# A minibinder against the putative HNH nuclease YajD

## The starting design and its site

The starting design is a helical minibinder of 69 residues that sits against a largely loop-built surface of its target, the putative HNH nuclease YajD. All structures and outcomes here are computed predictions of the interface, and none has been checked by experiment.

Target sequence: MARKVCASAGCRNITTKRFCSQCQIKVDIRDKESAKKRAKKSAKRYDPKYQAFYKSPEWKALRERKIKQEPLCETCKDNGFIREGQDVDHVIEIKDDFSLRLDITNLRTLCRSCHVHKTVKVRKAREEKNVGRMGW

Starting binder sequence: SSRERAKYQFILLVRIIAKRQGLTPPSEEKIDAFLSRKPGLLEKEAEGKPISIDEAVRIAKEAIEEAQQ

The predicted pose of the binder on its target:
Amino acid sequence: MARKVCASAGCRNITTKRFCSQCQIKVDIRDKESAKKRAKKSAKRYDPKYQAFYKSPEWKALRERKIKQEPLCETCKDNGFIREGQDVDHVIEIKDDFSLRLDITNLRTLCRSCHVHKTVKVRKAREEKNVGRMGW
Amino acid sequence: SSRERAKYQFILLVRIIAKRQGLTPPSEEKIDAFLSRKPGLLEKEAEGKPISIDEAVRIAKEAIEEAQQ
Repeated sequence: MARKVCASAGCRNITTKRFCSQCQIKVDIRDKESAKKRAKKSAKRYDPKYQAFYKSPEWKALRERKIKQEPLCETCKDNGFIREGQDVDHVIEIKDDFSLRLDITNLRTLCRSCHVHKTVKVRKAREEKNVGRMGW
Repeated sequence: SSRERAKYQFILLVRIIAKRQGLTPPSEEKIDAFLSRKPGLLEKEAEGKPISIDEAVRIAKEAIEEAQQ
């Protein structure tokens, strides 16, 4: 079996595998910590409180009422286009202010396309704010 | 054509509103008959002089109501 230098930056140990035993331990710890961070981030994203809200009969009734009152995508309507509303979205997200979750004035009817676009835009704005706050 | 596009948009609006109110959407024939009684509507839309969306919604509700009788 061919012997080679460990692939870890700055390591000169000889190994028959990609990493020597010492670097493999460090890689395993780092990978475990990264997986733990991803699981924690994912769990926070899917907080049971918010998932339960969207399944609640109160939400379902309010969503139906909002769509009946405003059946058109409000973003398309503001731009002079007629598009069927498919989703009901919170202007102030429930994770940012849970007390506004059932306030119909905090709801917008959106088509799928506008809803996806808003979700992407909000995510990018949060990412840019965090990068700018860190300075790099 | 612009007139055909304007008619399609009105038909779409009528169908959206009826669906969301739990009503049977009028047939295209009934919508055509309704529009024949509104000869200036499609011409305004086709000429780039659109009525407001709120006014279009009121007119579409009228068409739905006539079709429910």

Helix 1 of the binder supplies most of the contact. Its L13 and I16 cover a nonpolar patch formed by target P71, L72 and I82. Its K19 and R20 both form salt bridges with target E84, and R20 also hydrogen-bonds to the backbone of target G85. From helix 4, I53 rests against target K77 and G80, while D54 pairs with the charge of that lysine.

Each candidate makes one or two changes to the parent, the best binder design at that point.

## Helix 1 and the target's loops

Candidate 1. Binder R20 lies along target I67 and P71, with polar bonds to E84 and G85. What does R20L do?

Result: The predicted effect is strongly negative, and the parent stays. The binder can no longer be placed reliably. Leucine offers a nonpolar surface but lacks arginine's reach, charge and hydrogen-bond donors, which probably help fix helix 1 in position.

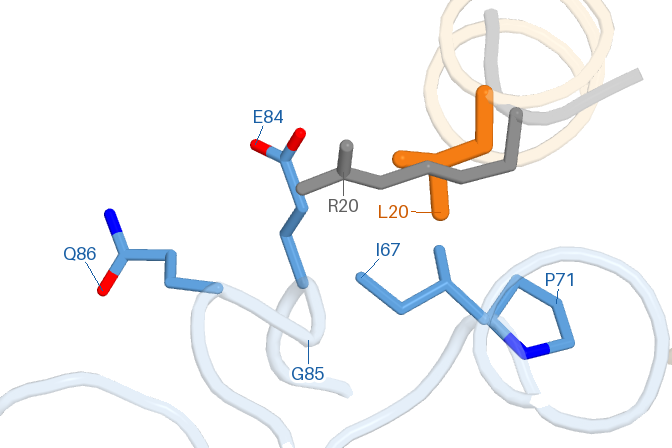
R20L beside target I67, P71, E84 and G85, with the old side chain in gray, the new one in orange and target residues in blue. Here and below, any dashes link polar atoms that lie close in one sampled model; the discussion ignores those that don't recur across predictions.

Candidate 2. On helix 1, Q9 only grazes target I82, and L12 has no consistent partner. How do Q9R and L12T fare together?

Result: The candidate ranks about level with the parent, and neither change is kept. R9 still only brushes I82 and T12 finds no partner, while binder R20 gains close contact with target E84. Both positions seem peripheral in this pose.

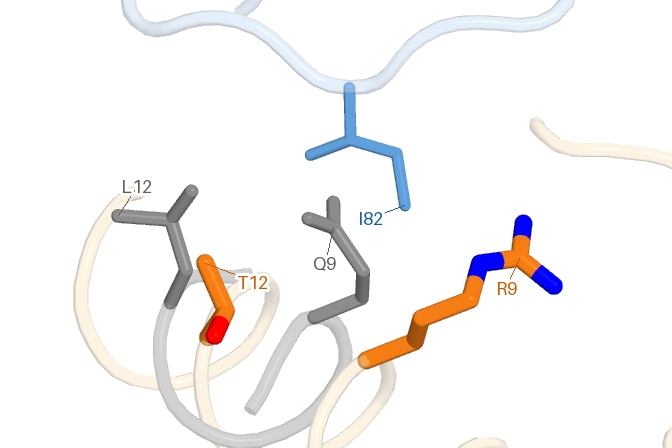
Q9R and L12T near target I82.

Candidate 3. Binder L13 touches target L72 and I82, and binder I16 touches target P71, L72 and E84. What follows from L13Y with I16E?

Result: The pair ranks far lower and is dropped, with no dependable binding arrangement predicted. Tyrosine may crowd the patch, and glutamate would bring a negative charge beside target E84. Either change could be responsible.

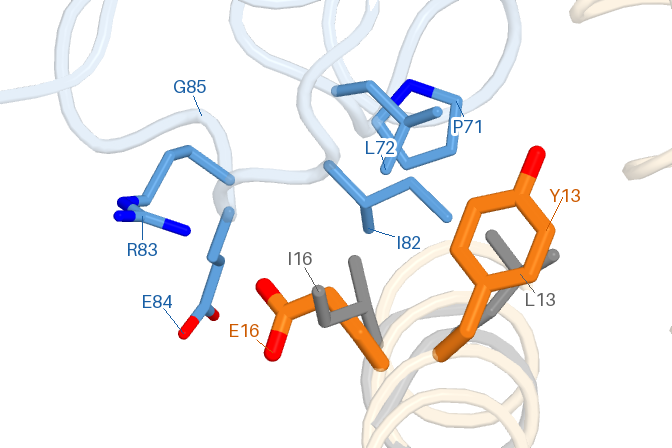
L13Y and I16E overlaid on the parent's pose, with target P71, L72, I82 and E84.

Candidate 4. L13Y, facing target L72 and I82, now comes with K19G, which replaces a salt-bridge partner of target E84. Where does this combination rank?

Result: Far lower than the parent, which stays. The binder's position is uncertain. Besides any crowding by tyrosine, glycine removes a charge pair and tends to loosen helices, so the loss cannot be assigned to one change.

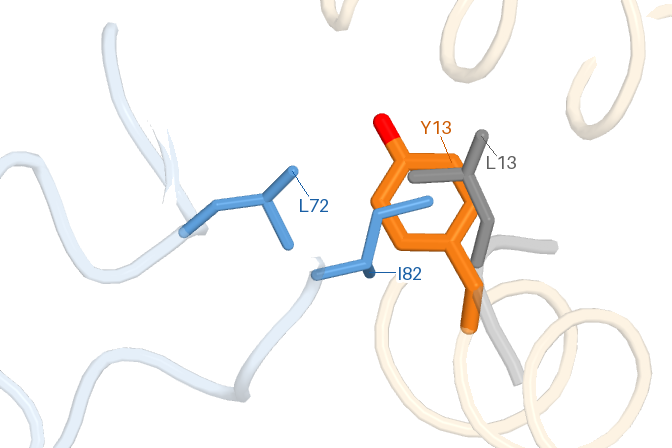
L13Y with target L72 and I82.

Candidate 5. Binder I16 sits over target P71, L72 and E84. What is the effect of I16Q alone?

Result: The predicted effect is large and negative, so isoleucine remains. No trustworthy pose emerges. Glutamine is uncharged, which suggests that polarity is already a problem here: an amide covering proline and leucine gives up hydrogen bonds to water and gets little back.

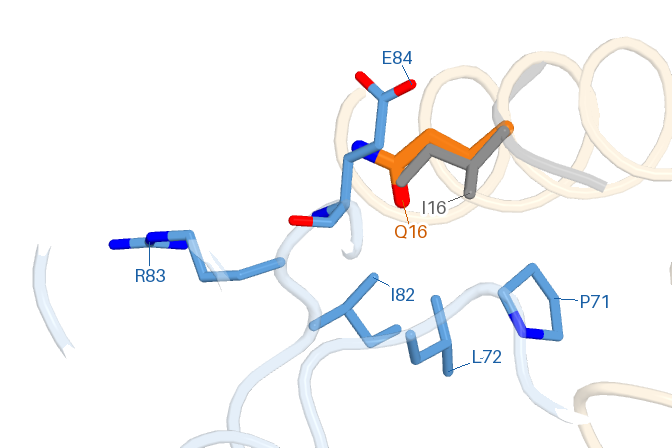
I16Q overlaid on the parent's pose, with target P71, L72 and E84.

## Helix 4 and the margins of the site

Candidate 6. Binder L13 meets target L72 and I82, while I53 on helix 4 meets target K77 and G80. How does L13M with I53P compare?

Result: It ranks lower and is set aside. Its placement is too uncertain to give new contacts. Flexible methionine may fit less snugly than leucine, and proline may disturb helix 4, but their effects cannot be separated.

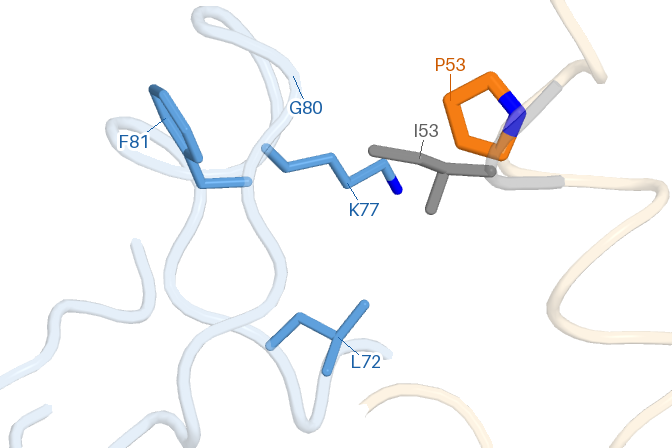
I53P overlaid on the parent's pose, with target L72, K77 and G80.

Candidate 7. I17 on helix 1 just skims target P71, and K61 on helix 4 makes no lasting target contact. What do I17V and K61R do?

Result: The predicted effect is positive, and this candidate becomes the parent. V17 and R61 are no more engaged than the residues they replace. Elsewhere, binder Q9 and L12 settle against target I82, with Q9 hydrogen-bonding to its backbone. Binder L13 loses target I82, I53 loses target G80, and D54 loses its salt bridge to target K77. The helices may seat a little differently, though neither change can be credited alone.

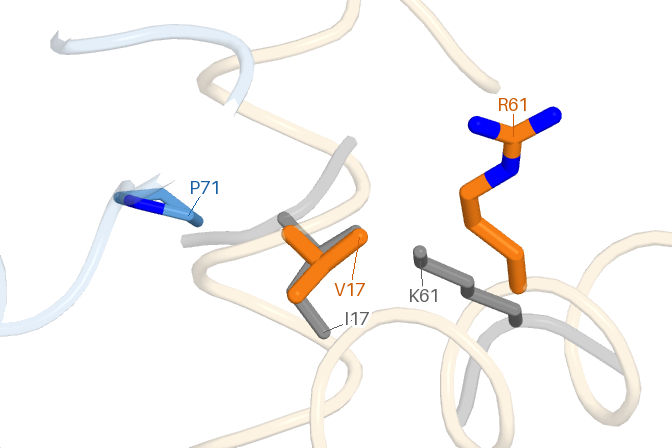
I17V and K61R, with target P71.

Candidate 8. E45, on the binder's helix 3, has no regular contact with the target. What happens with E45L?

Result: The candidate ranks lower, and the parent is retained. L45 does not engage the target either, so the contacts leave the loss unexplained.

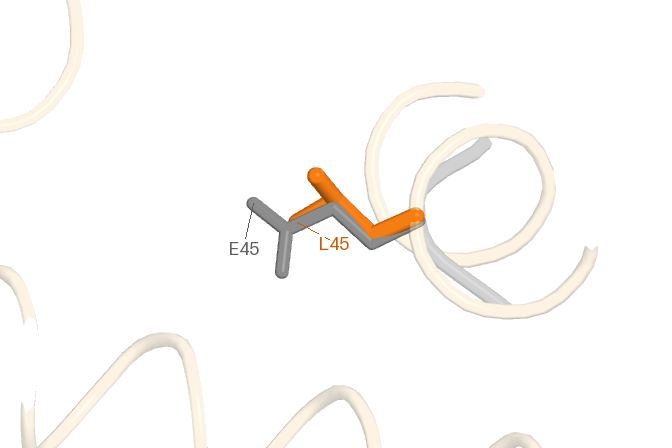
E45L, with no target residue near enough to draw.

Candidate 9. In this parent, binder I53 lies against target E70, E74 and K77. How does I53W fare?

Result: A strongly negative predicted effect rules it out, and the binder has no settled position. The broad, rigid indole ring is probably too bulky for a spot bordered by charged side chains.

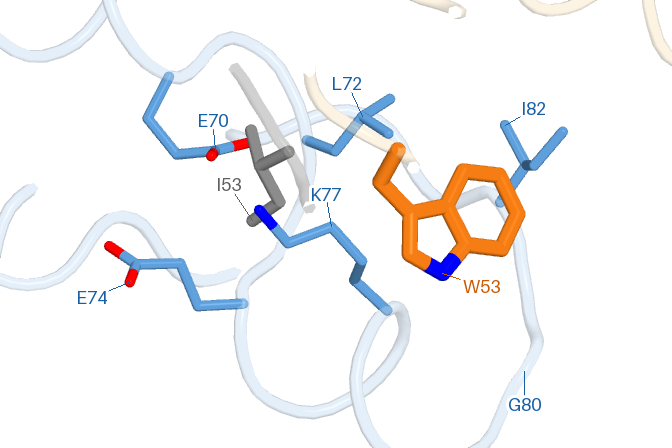
I53W among target E70, L72, E74 and K77.

## Around target I82 and K77

Candidate 10. On helix 1, R5 has no stable target partner, and L13 rests on target L72. What comes of R5L with L13F?

Result: This pair ranks far lower and is not kept. The complex cannot be modelled with confidence. L13F is the likelier cause, since it puts a ring into the interface as the tyrosine candidates do, but R5L may contribute.

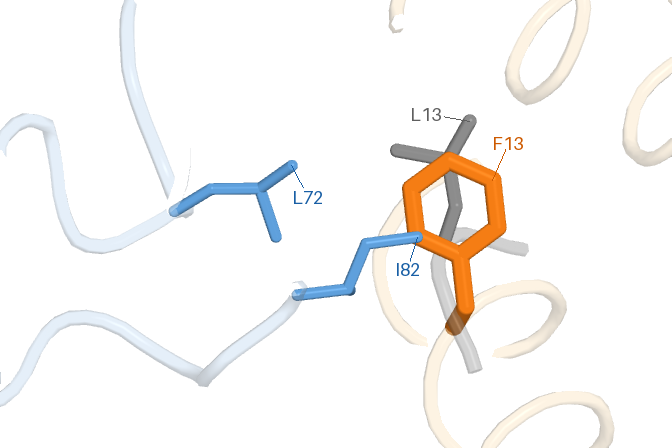
L13F beside target L72 and I82.

Candidate 11. Y8 on helix 1 makes no sustained target contact, and I51, in a binder loop, hydrogen-bonds through its backbone to target K77. What is the effect of Y8E with I51A?

Result: The candidate ranks higher, and both changes pass into the parent. A51 keeps the hydrogen bond, which needs no particular side chain, and E8 stays out of the interface. The contacts do not explain the gain or show which change supplies it.

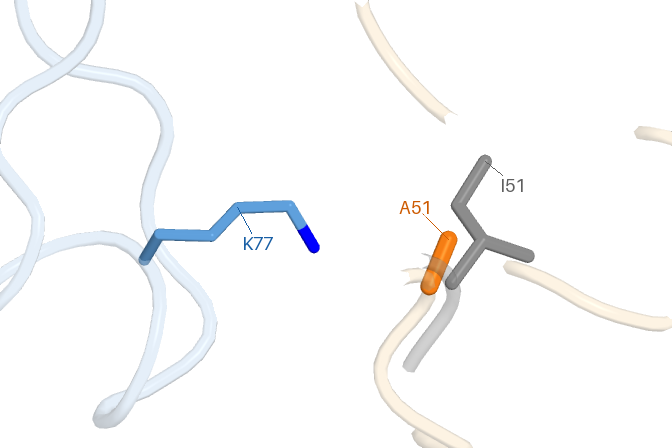
I51A next to target K77.

Candidate 12. Binder L12 now leans on target I82. What does L12T do by itself?

Result: The predicted effect is roughly neutral, and the parent keeps leucine. T12 also touches I82, so its methyl group may be enough for this contact.

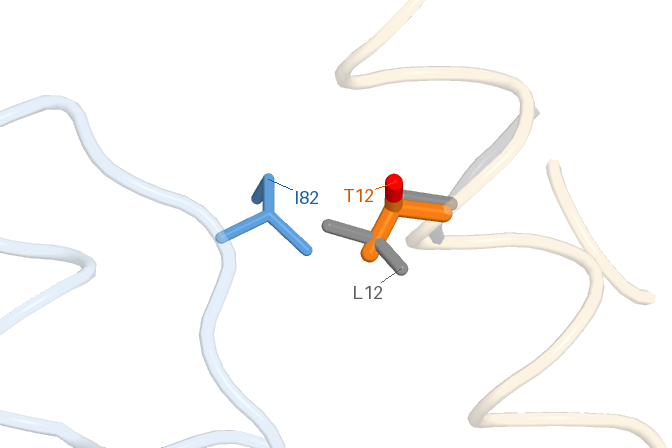
L12T next to target I82.

## The target-facing side of helix 1

Candidate 13. Binder I16 contacts target P71, L72, R83 and E84. Binder R20 spans target I67 and P71 and bonds to E84 and G85. How do I16K and R20Q fare?

Result: They rank far lower and are discarded, with no clear placement on the target. Lysine could in principle pair with E84, but it likely covers the nonpolar patch poorly, and glutamine cannot replace arginine's salt bridge. Both changes may cost something.

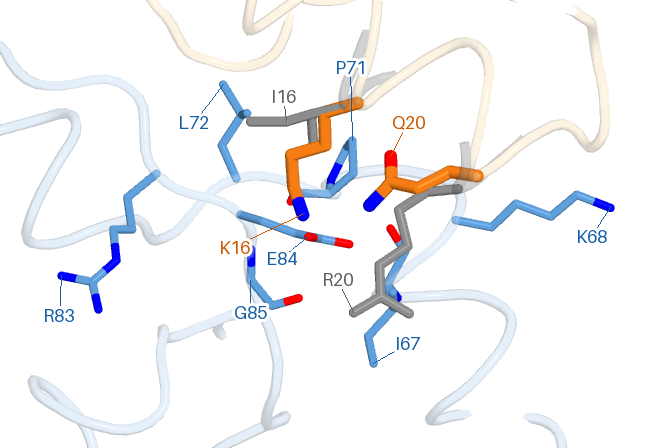
I16K and R20Q overlaid on the parent's pose, with target I67, P71, L72, E84 and G85.

Candidate 14. Binder Q21 hydrogen-bonds to the backbone of target K68. What follows from Q21K?

Result: The predicted effect is strongly negative, so glutamine stays. K21 finds no lasting partner. Binder Q9 lets go of target I82, and A51 loses its bond to target K77. Binder I53 gains target G80 and I82, and D54 regains its salt bridge to target K77, but these do not compensate. A positive charge near target K68 may be repelled and unsettle the wider interface.

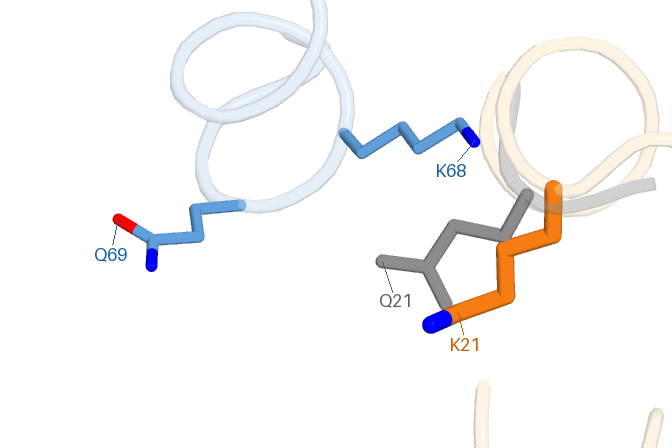
Q21K near target K68 and Q69.

Candidate 15. Binder L13 touches both L72 and I82 of the target in this parent. Where does L13R rank?

Result: It ranks far lower, leaving the parent in place, and yields no reliable pose. This single change shows that position 13 matters in its own right. A long, charged side chain probably cannot be accommodated against these two nonpolar residues.

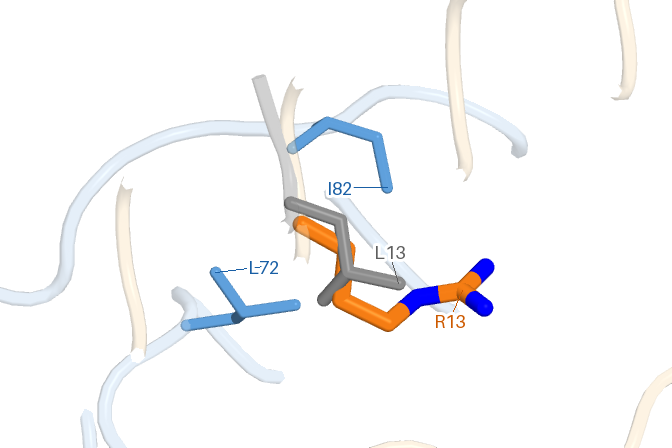
L13R with target L72 and I82.

## Helices 3 and 4 alongside helix 1

Candidate 16. Binder E45 still has no regular target contact, and the parent now carries Y8E and I51A. What does E45L do in this setting?

Result: Here the predicted effect is positive, and L45 joins the parent. It makes only glancing contact with target I82. Binder P50 comes to rest on target K77 and D78, and I53 reaches target G80. Binder Q9 loses its hold on target I82, and Q21 its bond to target K68, so neither contact appears indispensable. The same change ranks lower in candidate 8, which means its effect depends on Y8E, I51A or both. Perhaps the smaller A51 lets the loop settle differently around the leucine.

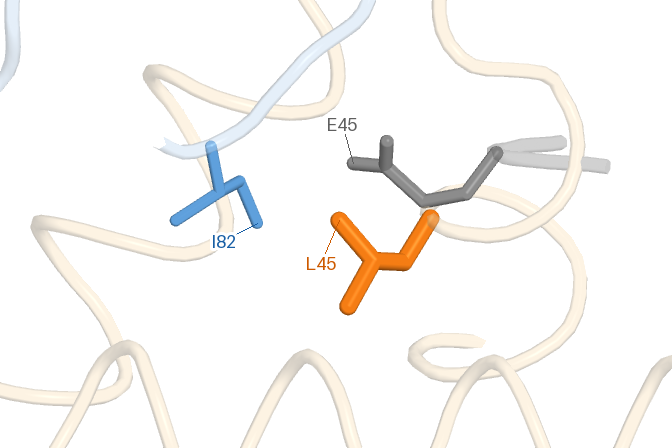
E45L with target I82.

Candidate 17. Binder R20 retains its contacts with target I67, P71, E84 and G85. Binder D54 forms a salt bridge with target K77 but lies near the like charge of target E70. How does R20S with D54W compare?

Result: The candidate ranks far lower and is not carried forward. S20 touches only target I67, and W54 lies against target K77 without a charge pair. Binder I53 gains target F81, while L12 loses target I82 and P50 loses target K77. Given candidate 1, removing arginine is a plausible main cause, although D54W is not tested alone.

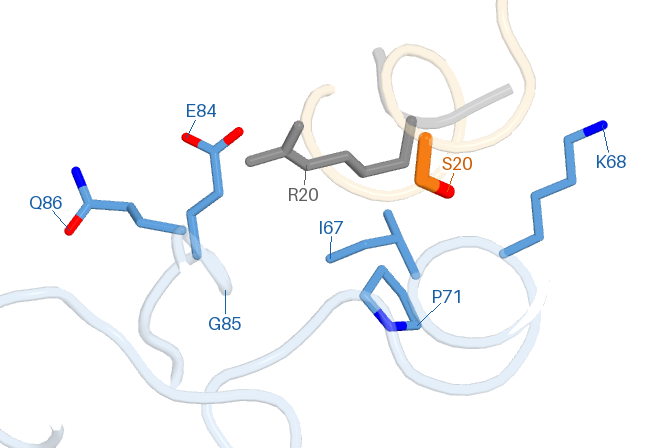
R20S with target I67, P71, E84 and G85.

Candidate 18. Binder I53 now contacts target K77, G80 and I82. What is the effect of I53Q?

Result: The candidate ranks higher and becomes the parent. The pose shifts, and Q53 lies against target E70, L72 and K77, hydrogen-bonding to target E74 and the backbone of L72. Binder Q9 recovers its contact and hydrogen bond with target I82, and I16 adds target R83. Binder D54 moves away from target E70 and no longer presses on K77, while P50 leaves target D78. Glutamine probably suits this polar rim because it is slim and offers hydrogen bonds that isoleucine cannot.

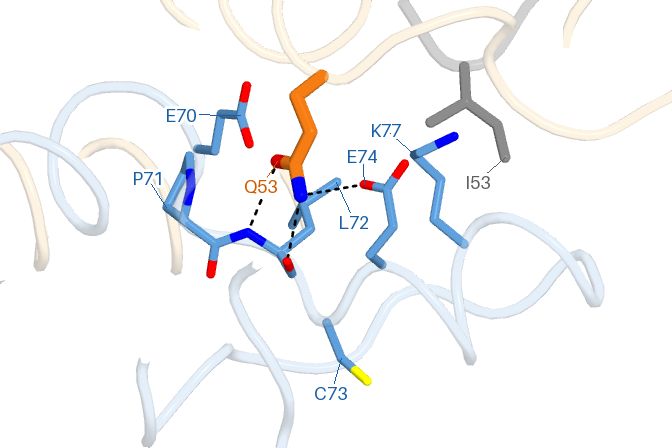
I53Q with target E70, L72, E74 and K77, the earlier binder overlaid on the new pose.

Candidate 19. Binder I16 covers target P71, L72, R83 and E84, and A56 on helix 4 lightly brushes target L72. What do I16R and A56I do?

Result: The predicted effect is large and negative, and the parent stands. No convincing pose is found. Arginine fits the pattern of polar residues faring badly at position 16, though the larger I56 could also crowd target L72.

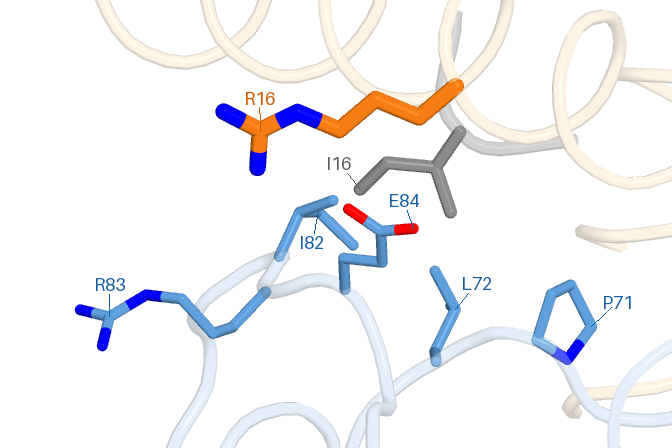
I16R overlaid on the parent's pose, with target P71, L72, R83 and E84.

## The interface as a whole

The best design is candidate 18, which carries Y8E, I17V, E45L, I51A, I53Q and K61R. It ranks far higher than the start, and its interface is predicted with confidence.

Final binder sequence: SSRERAKEQFILLVRIVAKRQGLTPPSEEKIDAFLSRKPGLLEKLAEGKPASQDEAVRIAREAIEEAQQ

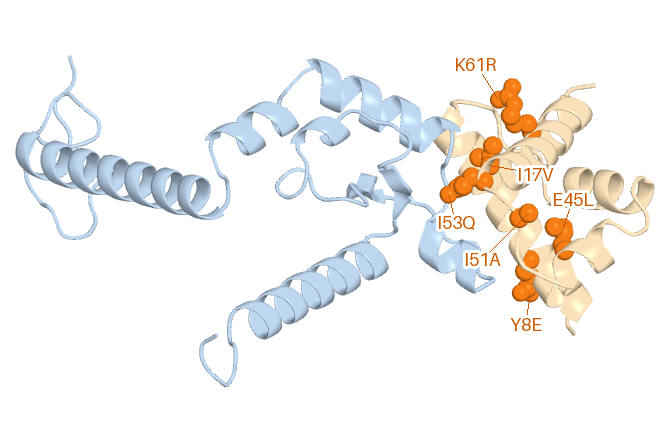
The whole final complex, with the target in pale blue, the binder in pale orange and side chains that differ from the start as orange spheres.

The predictions favor a compact nonpolar centre surrounded by polar bonds. Binder L13 and I16 form that centre over target L72 and P71, and both appear to need medium-sized aliphatic side chains. Beside them, arginine is favored at binder position 20, where it lies along target I67 and P71, bonds to the G85 backbone and shares target E84 with binder K19.

At the rim, the favored design uses glutamines to reach the target's backbone: Q9 to I82, Q21 to K68 and Q53 to L72, with Q53 also bonding to target E74. Binder L12 adds contact with target I82, V57 with target P71, and the loop residues K49 and P50 with target D78 and K77. Binder positions 9 and 12 show some tolerance, while the value of leucine at 45 depends on the rest of the sequence.

The predictions argue against aromatic or charged residues at binder position 13, polar or charged ones at 16, shorter uncharged ones at 20, lysine at 21, and tryptophan or possibly proline at 53.